# Designing a minibinder for lymphocyte antigen 96

Target, lymphocyte antigen 96: MLPFLFFSTLFSSIFTEAQKQYWVCNSSDASISYTYCDKMQYPISINVNPCIELKRSKGLLHIFYIPRRDLKQLYFNLYITVNTMNLPKRKEVICRGSDDDYSFCRALKGETVNTTISFSFKGIKFSKGKYKCVVEAISGSPEEMLFCLEFVILHQPNSN

Starting binder: PNNLIAAAAFILAIVLAIQEKRLRKRIRERLRAEGREDIDEDEVDDLLEEEKFRIIQEYVEQAQ

Predicted structure:
């Protein structure tokens, strides 16, 4: 009896913790983390290596995701907050639904998306502060939220 | 004001990096529409960086 109850309790705790994934990355000048938005129920794995240095950065973004819908007609809504000030909502179309440039746009429901995207940015100067961005991924017709992540970036020149 | 620029630049730069292939395609198509037969990829690289910066700057200006 006791071992079975222990397994059941552990099972529940594991599922609860897996619904909110915490990822922390520190560089010489920034601390970066993300959590799932409250509505999100399915996992996505996002990794950045090397961690972003806000004064100048080049790196790889690794994404592992198994979509619950086809990824064609995918767009992001970006909700950006700097300290307490909200910027206007920004919509960015990622997959148009035909003749898309990215192979992941052709991923079907249940297919593994395991992709790496190189990125670079330069000439950007960051002030000390807390930066928050909600990325809401929406796909299909009718539209449905695929995933939603809340990124938090803390810029500190003496990051420890 | 600098915090707004920093936030928009960082987050939007990552999203634009996801779209870099599409942005390059648009730039090449624009150059061809202007009558360019040979596309210089170094020029495309320069125009891409200018386009990313312009998008970020316009977004920040909307917030002000």
């Amino acid at each position: 009896m006791l071992p079975f109850l222990f397994f059941s309790t552990l099972f529940s705790s594991i599922f609860t913790e897996a619904q909110k994934q915490y990822w922390v990355c520190n560089s010489s000048d920034a601390s970066i983390s993300y959590t799932y938005c409250d509505k999100m129920q399915y996992p996505i794995s996002i990794n950045v290596n090397p961690c972003i240095e806000l004064k100048r950065s080049k790196g790889l973004l690794h994404i592992f995701y198994i979509p619950r819908r086809d990824l064609k007609q995918l767009y992001f809504n970006l909700y950006i907050t700097v300290n307490t000030m909200n910027l206007p909502k920004r919509k960015e179309v990622i997959c148009r639904g035909s003749d898309d440039d990215y192979s992941f746009c052709r991923a079907l429901k249940g297919e593994t998306v395991n992709t790496t995207i190189s990125f670079s940015f330069k000439g950007i100067k960051f002030s000390k502060g807390k930066y928050k961005c909600v990325v809401e991924a929406i796909s299909g017709s009718p539209e449905e939220m695929l995933f939603c992540l809340e990124f938090v970036i803390l810029h500190q020149p003496n990051s420890n | 004001p600098n915090n707004l620029i920093a936030a928009a630049a960082f987050i939007l730069a990552i999203v634009l990096a996801i779209q870099e292939k599409r942005l390059r395609k648009r730039i090449r198509e624009r150059l061809r529409a202007e009558g360019r037969e040979d596309i210089d990829e170094d020029e495309v690289d320069d125009l891409l960086e200018e386009e990313k910066f312009r998008i970020i700057q316009e977004y920040v200006e909307q917030a002000q």

Everything said here about structures and binding comes from computational prediction, not measurement.

## The two binder helices

Round 1 combined Asn3Tyr, Leu4Val, Ala7Val and Tyr59Phe. The first three original residues lay against target Val82, while Tyr59 contacted target Ile80, Leu87, Pro88 and Arg90 and hydrogen-bonded to the Pro88 backbone. There was reason to expect weaker binding from this set. No reliable bound structure emerged. Phenylalanine lacks tyrosine's hydrogen-bonding hydroxyl, but no single substitution could be blamed.

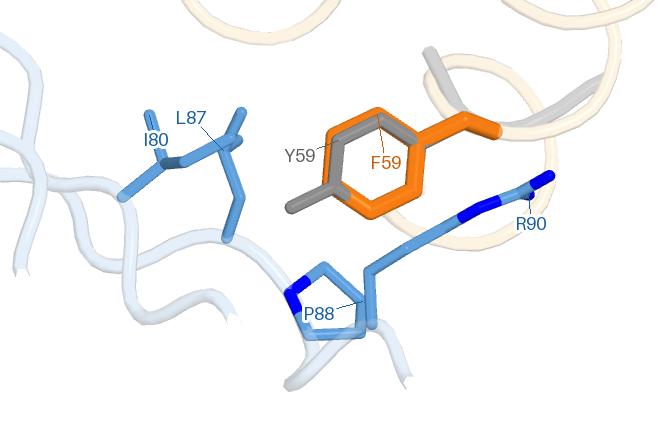
Tyr59Phe beside target Ile80, Leu87, Pro88 and Arg90, with the old side chain gray, the new one orange and target residues blue. Only one of the repeated predictions is pictured each time, with dashes for its possible hydrogen bonds; only those that persist from model to model count as bonds in the text.

Round 2 tried Leu12Arg, Ile14Met, Gln19Met and Gln62Leu. On the target, Leu12 had touched Arg90 and Glu92, Ile14 had met Phe119, Gln19 had hydrogen-bonded to Glu92, and Gln62 had grazed Pro88. Afterwards, predicted affinity was much lower. The binder could not be placed with confidence, leaving the cause unresolved.

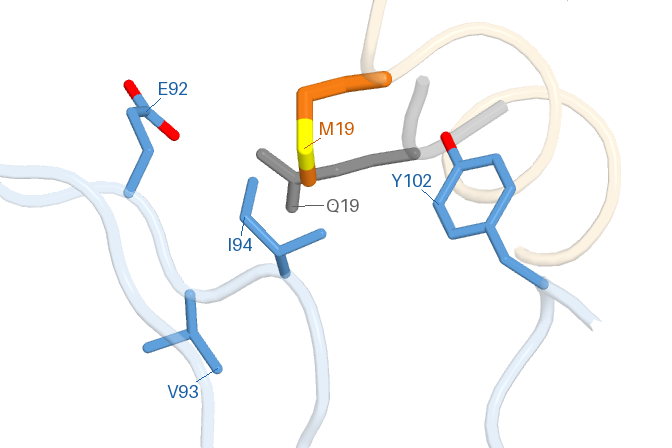
Gln19Met with target Glu92, Val93, Ile94 and Tyr102.

Round 3 introduced Ile11Leu, Gln19Glu, Glu20Lys and Lys21Arg. Ile11 had rested on target Ile80, Cys133 and Ile153, and residues 19 to 21 had made backbone hydrogen bonds with target Tyr102. The computed verdict was weakened binding. The binding mode became uncertain. Glu19 might have repelled target Glu92, although it was not tested alone.

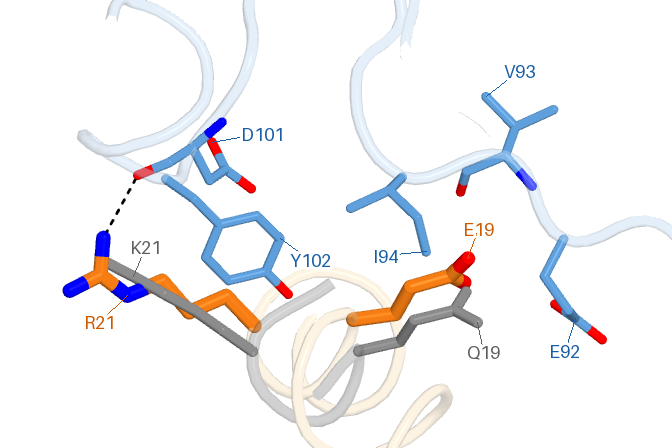
Gln19Glu and Lys21Arg with target Glu92, Val93, Ile94, Asp101 and Tyr102.

## The hydrophobic pocket and its borders

Round 4 made Phe10Leu, replacing a ring nestled among target Ile52, Leu54, Phe121, Phe126 and Ile153. The modelled variant seemed to bind about as well as the baseline, still the starting design, and was not kept. Leucine lost Ile52 but held the rest, suggesting that aromaticity was dispensable here.

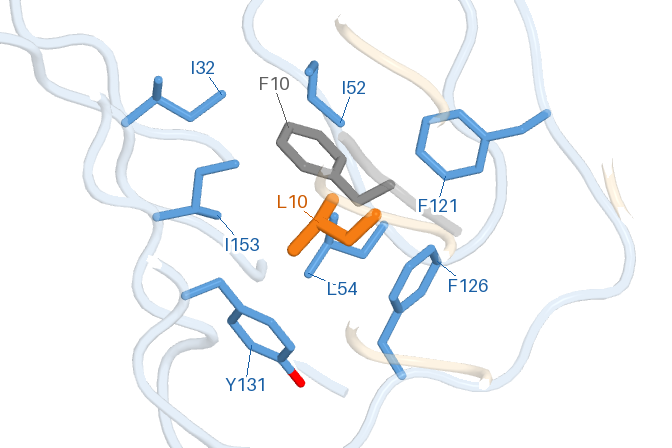
Phe10Leu among target Ile32, Ile52, Leu54, Phe121, Phe126, Tyr131 and Ile153.

Round 5 made Ala13Ser, where alanine had touched target Phe121. There was reason to expect stronger binding, and this became the baseline. Serine hydrogen-bonded to the backbone of target Ser120. A small hydroxyl can satisfy a backbone group while adding little bulk, which perhaps outweighed the packing lost at binder Ile11, Leu12 and Ile18.

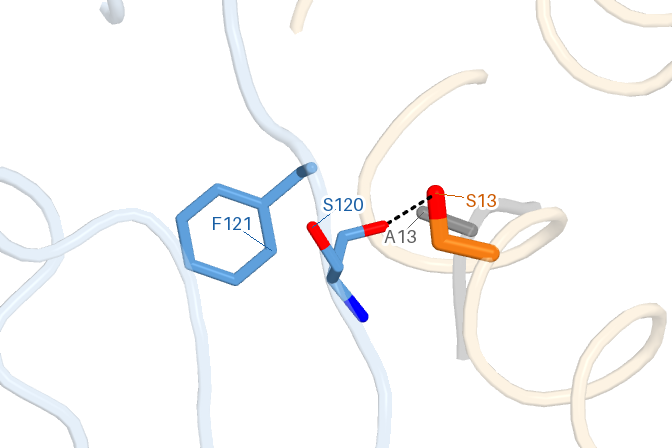
Ala13Ser beside target Ser120 and Phe121.

Round 6 made Tyr59Lys, removing the ring that lay against target Ile80, Leu87, Pro88 and Arg90. Predicted affinity fell sharply, and no dependable complex was obtained. Lysine probably could not replace the ring's broad surface, and it would bring positive charge near Arg90.

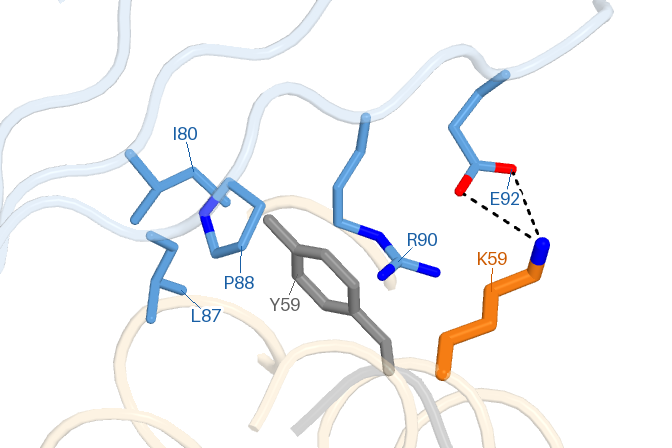
Tyr59Lys with target Ile80, Leu87, Pro88, Arg90 and Glu92.

Round 7 tested Gln19Met alone. In this baseline, glutamine touched target Ile94 and hydrogen-bonded to the Val93 backbone. The prediction was for weaker binding. Methionine leaned on target Glu92 and kept the backbone bond to Tyr102, but lost both other contacts, while its neighbours' contacts shifted. The site appeared to favor a side chain that can donate hydrogen bonds.

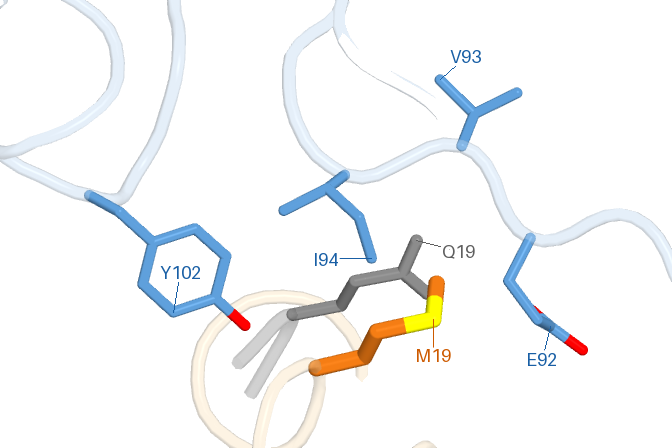
Gln19Met near target Glu92, Val93, Ile94 and Tyr102.

Round 8 combined Leu4Phe, Phe10Trp, Ile18Leu and Tyr59Gln. Leu4 had touched target Val82, Met85 and Leu87, Ile18 had met Phe76, Phe104 and Ile117, and Phe10 and Tyr59 had occupied their usual sites. The modelled variant seemed a far weaker binder and had no convincing placement. Crowding by the larger rings and loss of the tyrosine were both plausible causes.

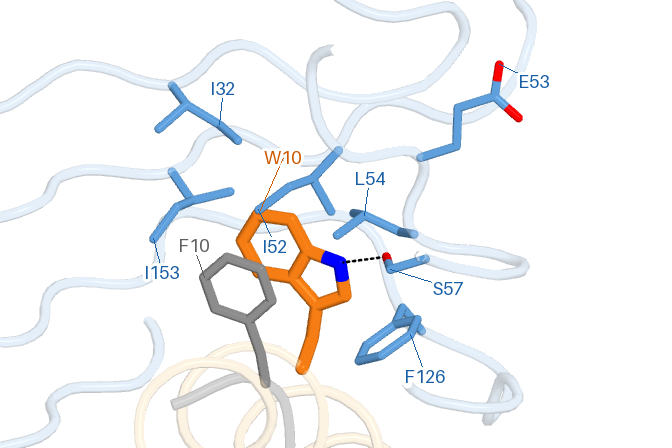
Phe10Trp with target Ile32, Ile52, Glu53, Leu54, Ser57, Phe126 and Ile153.

Round 9 made Ala8Trp, where alanine only brushed target Ile80 and Leu87. There was reason to expect much weaker binding. No trustworthy arrangement was found, possibly because tryptophan did not fit. Sparse contact need not mean spare room.

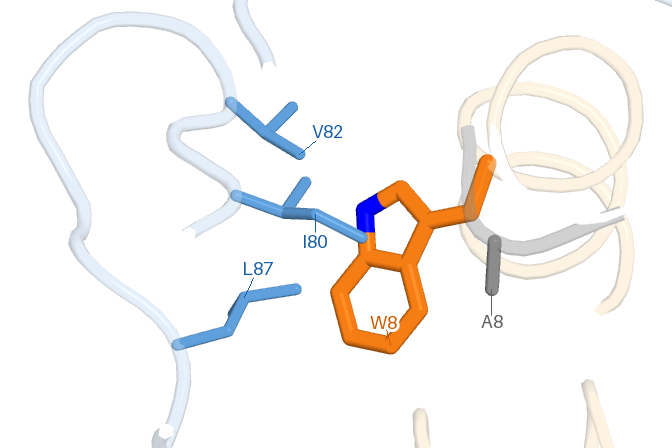
Ala8Trp near target Ile80, Val82 and Leu87.

## The rim and the adjoining core

Round 10 made Gln62Asn, shortening a side chain that just reached target Pro88. Predicted affinity was essentially unchanged, and the baseline stayed. Asparagine made no lasting target contact, so the original one probably mattered little.

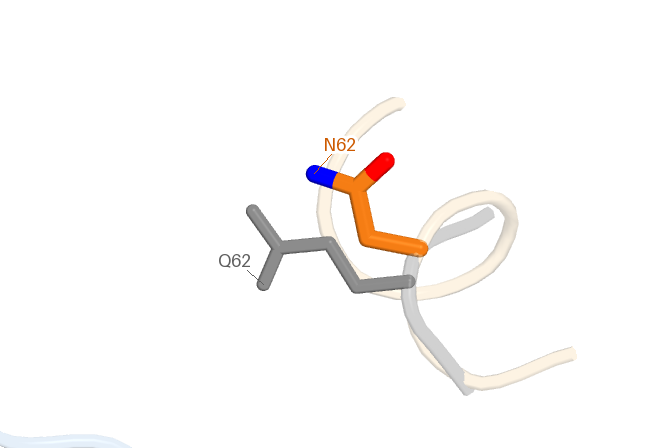
Gln62Asn, with no target residue close enough to be drawn.

Round 11 made Ile11Val, where isoleucine contacted target Leu78, Ile80 and Cys133. Computed binding was about the same, and isoleucine was retained. Valine lost Leu78 but held the others, while binder Ile18 and Arg22 gained polar contacts. A slightly smaller hydrophobic residue evidently could serve.

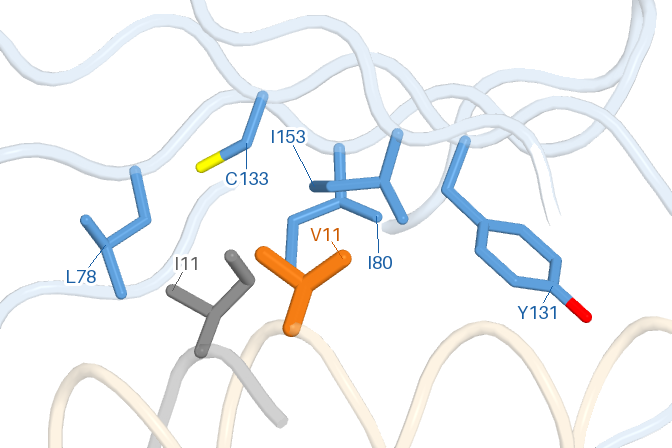
Ile11Val among target Leu78, Ile80, Tyr131, Cys133 and Ile153.

Round 12 made Ala6Ser, where alanine sat against target Phe126. The modelled variant seemed a far stronger binder and became the baseline. Serine kept that contact, added target Tyr131 and hydrogen-bonded to the Ser127 backbone, while binder Asn3 lost its bond to Ser127. As at position 13, a compact hydroxyl seemed well suited to an accessible stretch of backbone.

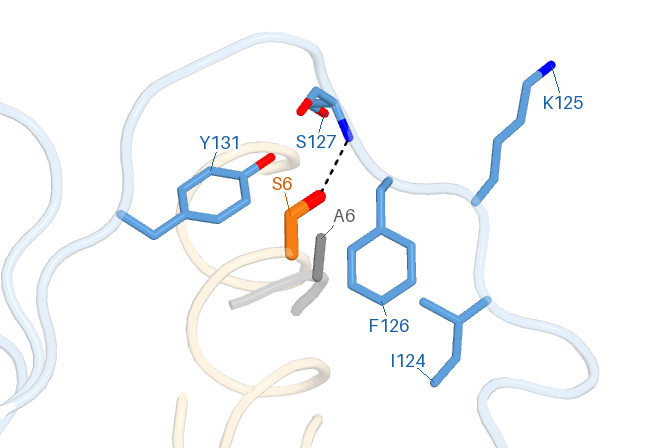
Ala6Ser beside target Ile124, Lys125, Phe126, Ser127 and Tyr131.

Round 13 made Ile55Asp, where isoleucine had made only glancing contact with target Arg90. There was reason to expect much weaker binding. Aspartate formed a salt bridge with Arg90 but also approached the negative target Glu92. Binder Ser6 switched its hydrogen bond from Ser127 to the Lys125 backbone, and Asn3 and Leu4 lost some packing. Repulsion and this rearrangement may have outweighed the bridge.

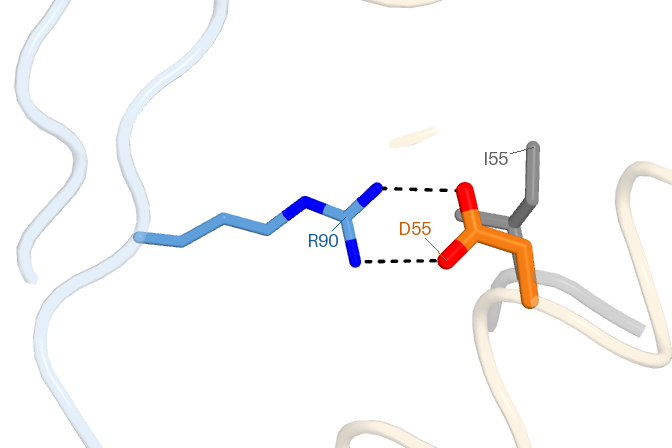
Ile55Asp beside target Arg90.

Round 14 made Phe10Ile. The ring now touched target Ile32 as well as Ile52, Leu54, Phe121, Phe126 and Ile153. After the substitution, predicted affinity was lower. Isoleucine gained target Tyr131 but lost Ile32, Ile52 and Phe121. Leucine had kept Phe121 on an earlier baseline, so shape probably mattered, with isoleucine's branch near the backbone filling the pocket less well.

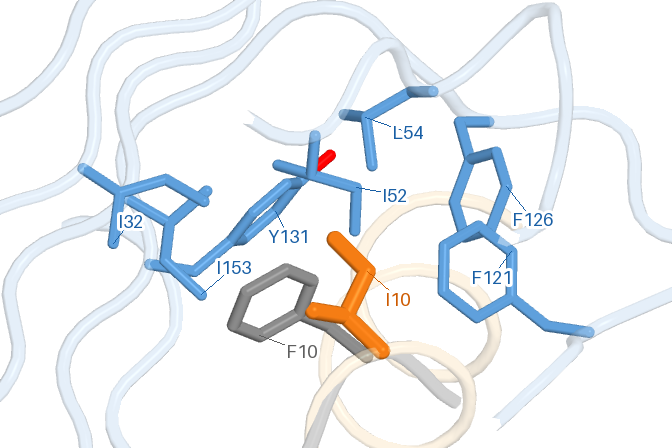
Phe10Ile among target Ile32, Ile52, Leu54, Phe121, Phe126, Tyr131 and Ile153.

## The binder's N-terminus and the target's charged patch

Round 15 combined Pro1Asn, Ile5Met, Ala17Gly and Ile55Asp. Pro1 and Ile5 had no persistent target contacts, Ala17 lay on target Phe119, and Ile55 skimmed Arg90. The computed verdict was improved binding, and all four entered the baseline. Asn1 grazed target Met85, Met5 remained unengaged, and Gly17 lightly touched Ile117 and Ser118. Asp55 again bridged to Arg90, this time without the close approach to Glu92. Binder Ser13 also recovered its Ser120 bond, which had lapsed. Removing the methyl at 17 might have let the helix settle differently, but no substitution could be credited alone. Given round 13, the effect of Asp55 apparently depended on its companions.

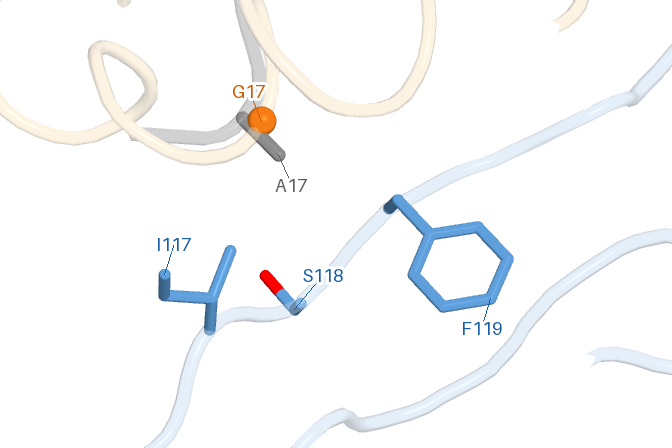
Ala17Gly near target Ile117, Ser118 and Phe119.

Round 16 made Gln19Lys, where glutamine hydrogen-bonded to target Glu92, touched Ile94 and made a backbone bond with Tyr102. The modelled variant seemed no different as a binder and was not adopted. Lysine kept the Ile94 and Tyr102 contacts, formed a salt bridge with Glu92 and bonded to the Val93 backbone. However, binder Arg22 lost its own Val93 bond and Ile18 lost Ile94, so gains and losses may have cancelled.

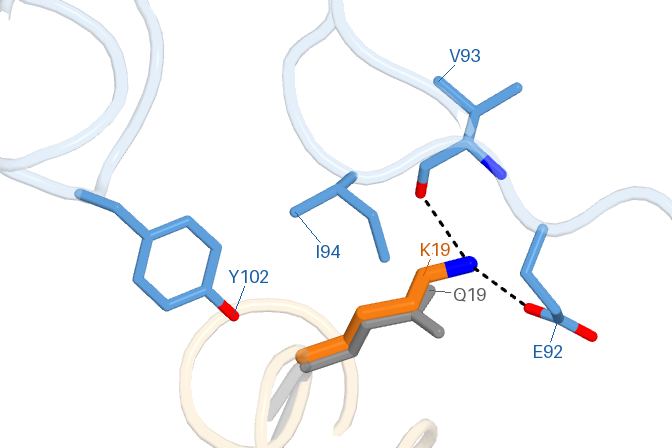
Gln19Lys with target Glu92, Val93, Ile94 and Tyr102.

## What the target asks of a binder

The best design came from round 15 and carried Pro1Asn, Ile5Met, Ala6Ser, Ala13Ser, Ala17Gly and Ile55Asp. Its interface was modelled with confidence, and its predicted binding was far stronger than the starting design's.

Final binder: NNNLMSAAAFILSIVLGIQEKRLRKRIRERLRAEGREDIDEDEVDDLLEEEKFRDIQEYVEQAQ

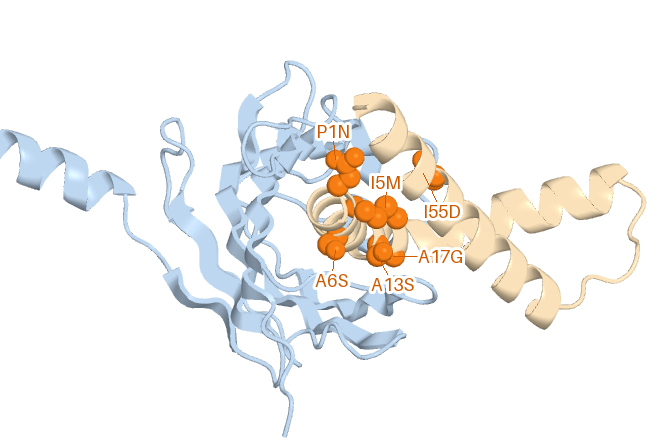
The final complex, with the target pale blue, the binder pale orange and side chains that differ from the start as orange spheres.

The predictions favored a hydrophobic face on the binder's first helix, formed by Phe10, Ile11, Leu12, Ile14, Val15 and Ile18, although only positions 10 and 11 were tested singly. Position 10 suited phenylalanine or leucine, and position 11 isoleucine or valine. Beside this face, serines at 6 and 13, able to reach the backbone of target Ser127 and Ser120, gave the clearest predicted gains.

At the helix's far end, the models favored a hydrogen-bond donor at 19, glutamine or lysine, facing target Glu92 and Val93. Nearby, binder Lys21, Arg22 and Lys25 engaged target Val93, Ile94, Asp101 and Tyr102. On the second helix, they favored keeping Tyr59 against target Ile80, Leu87, Pro88 and Arg90, while position 62 seemed to matter little.

The predictions argued against tryptophan at 8, isoleucine at 10, methionine at 19 and lysine at 59. They supported aspartate at 55 only with its accompanying substitutions, so a new salt bridge was not by itself a reason to expect tighter binding.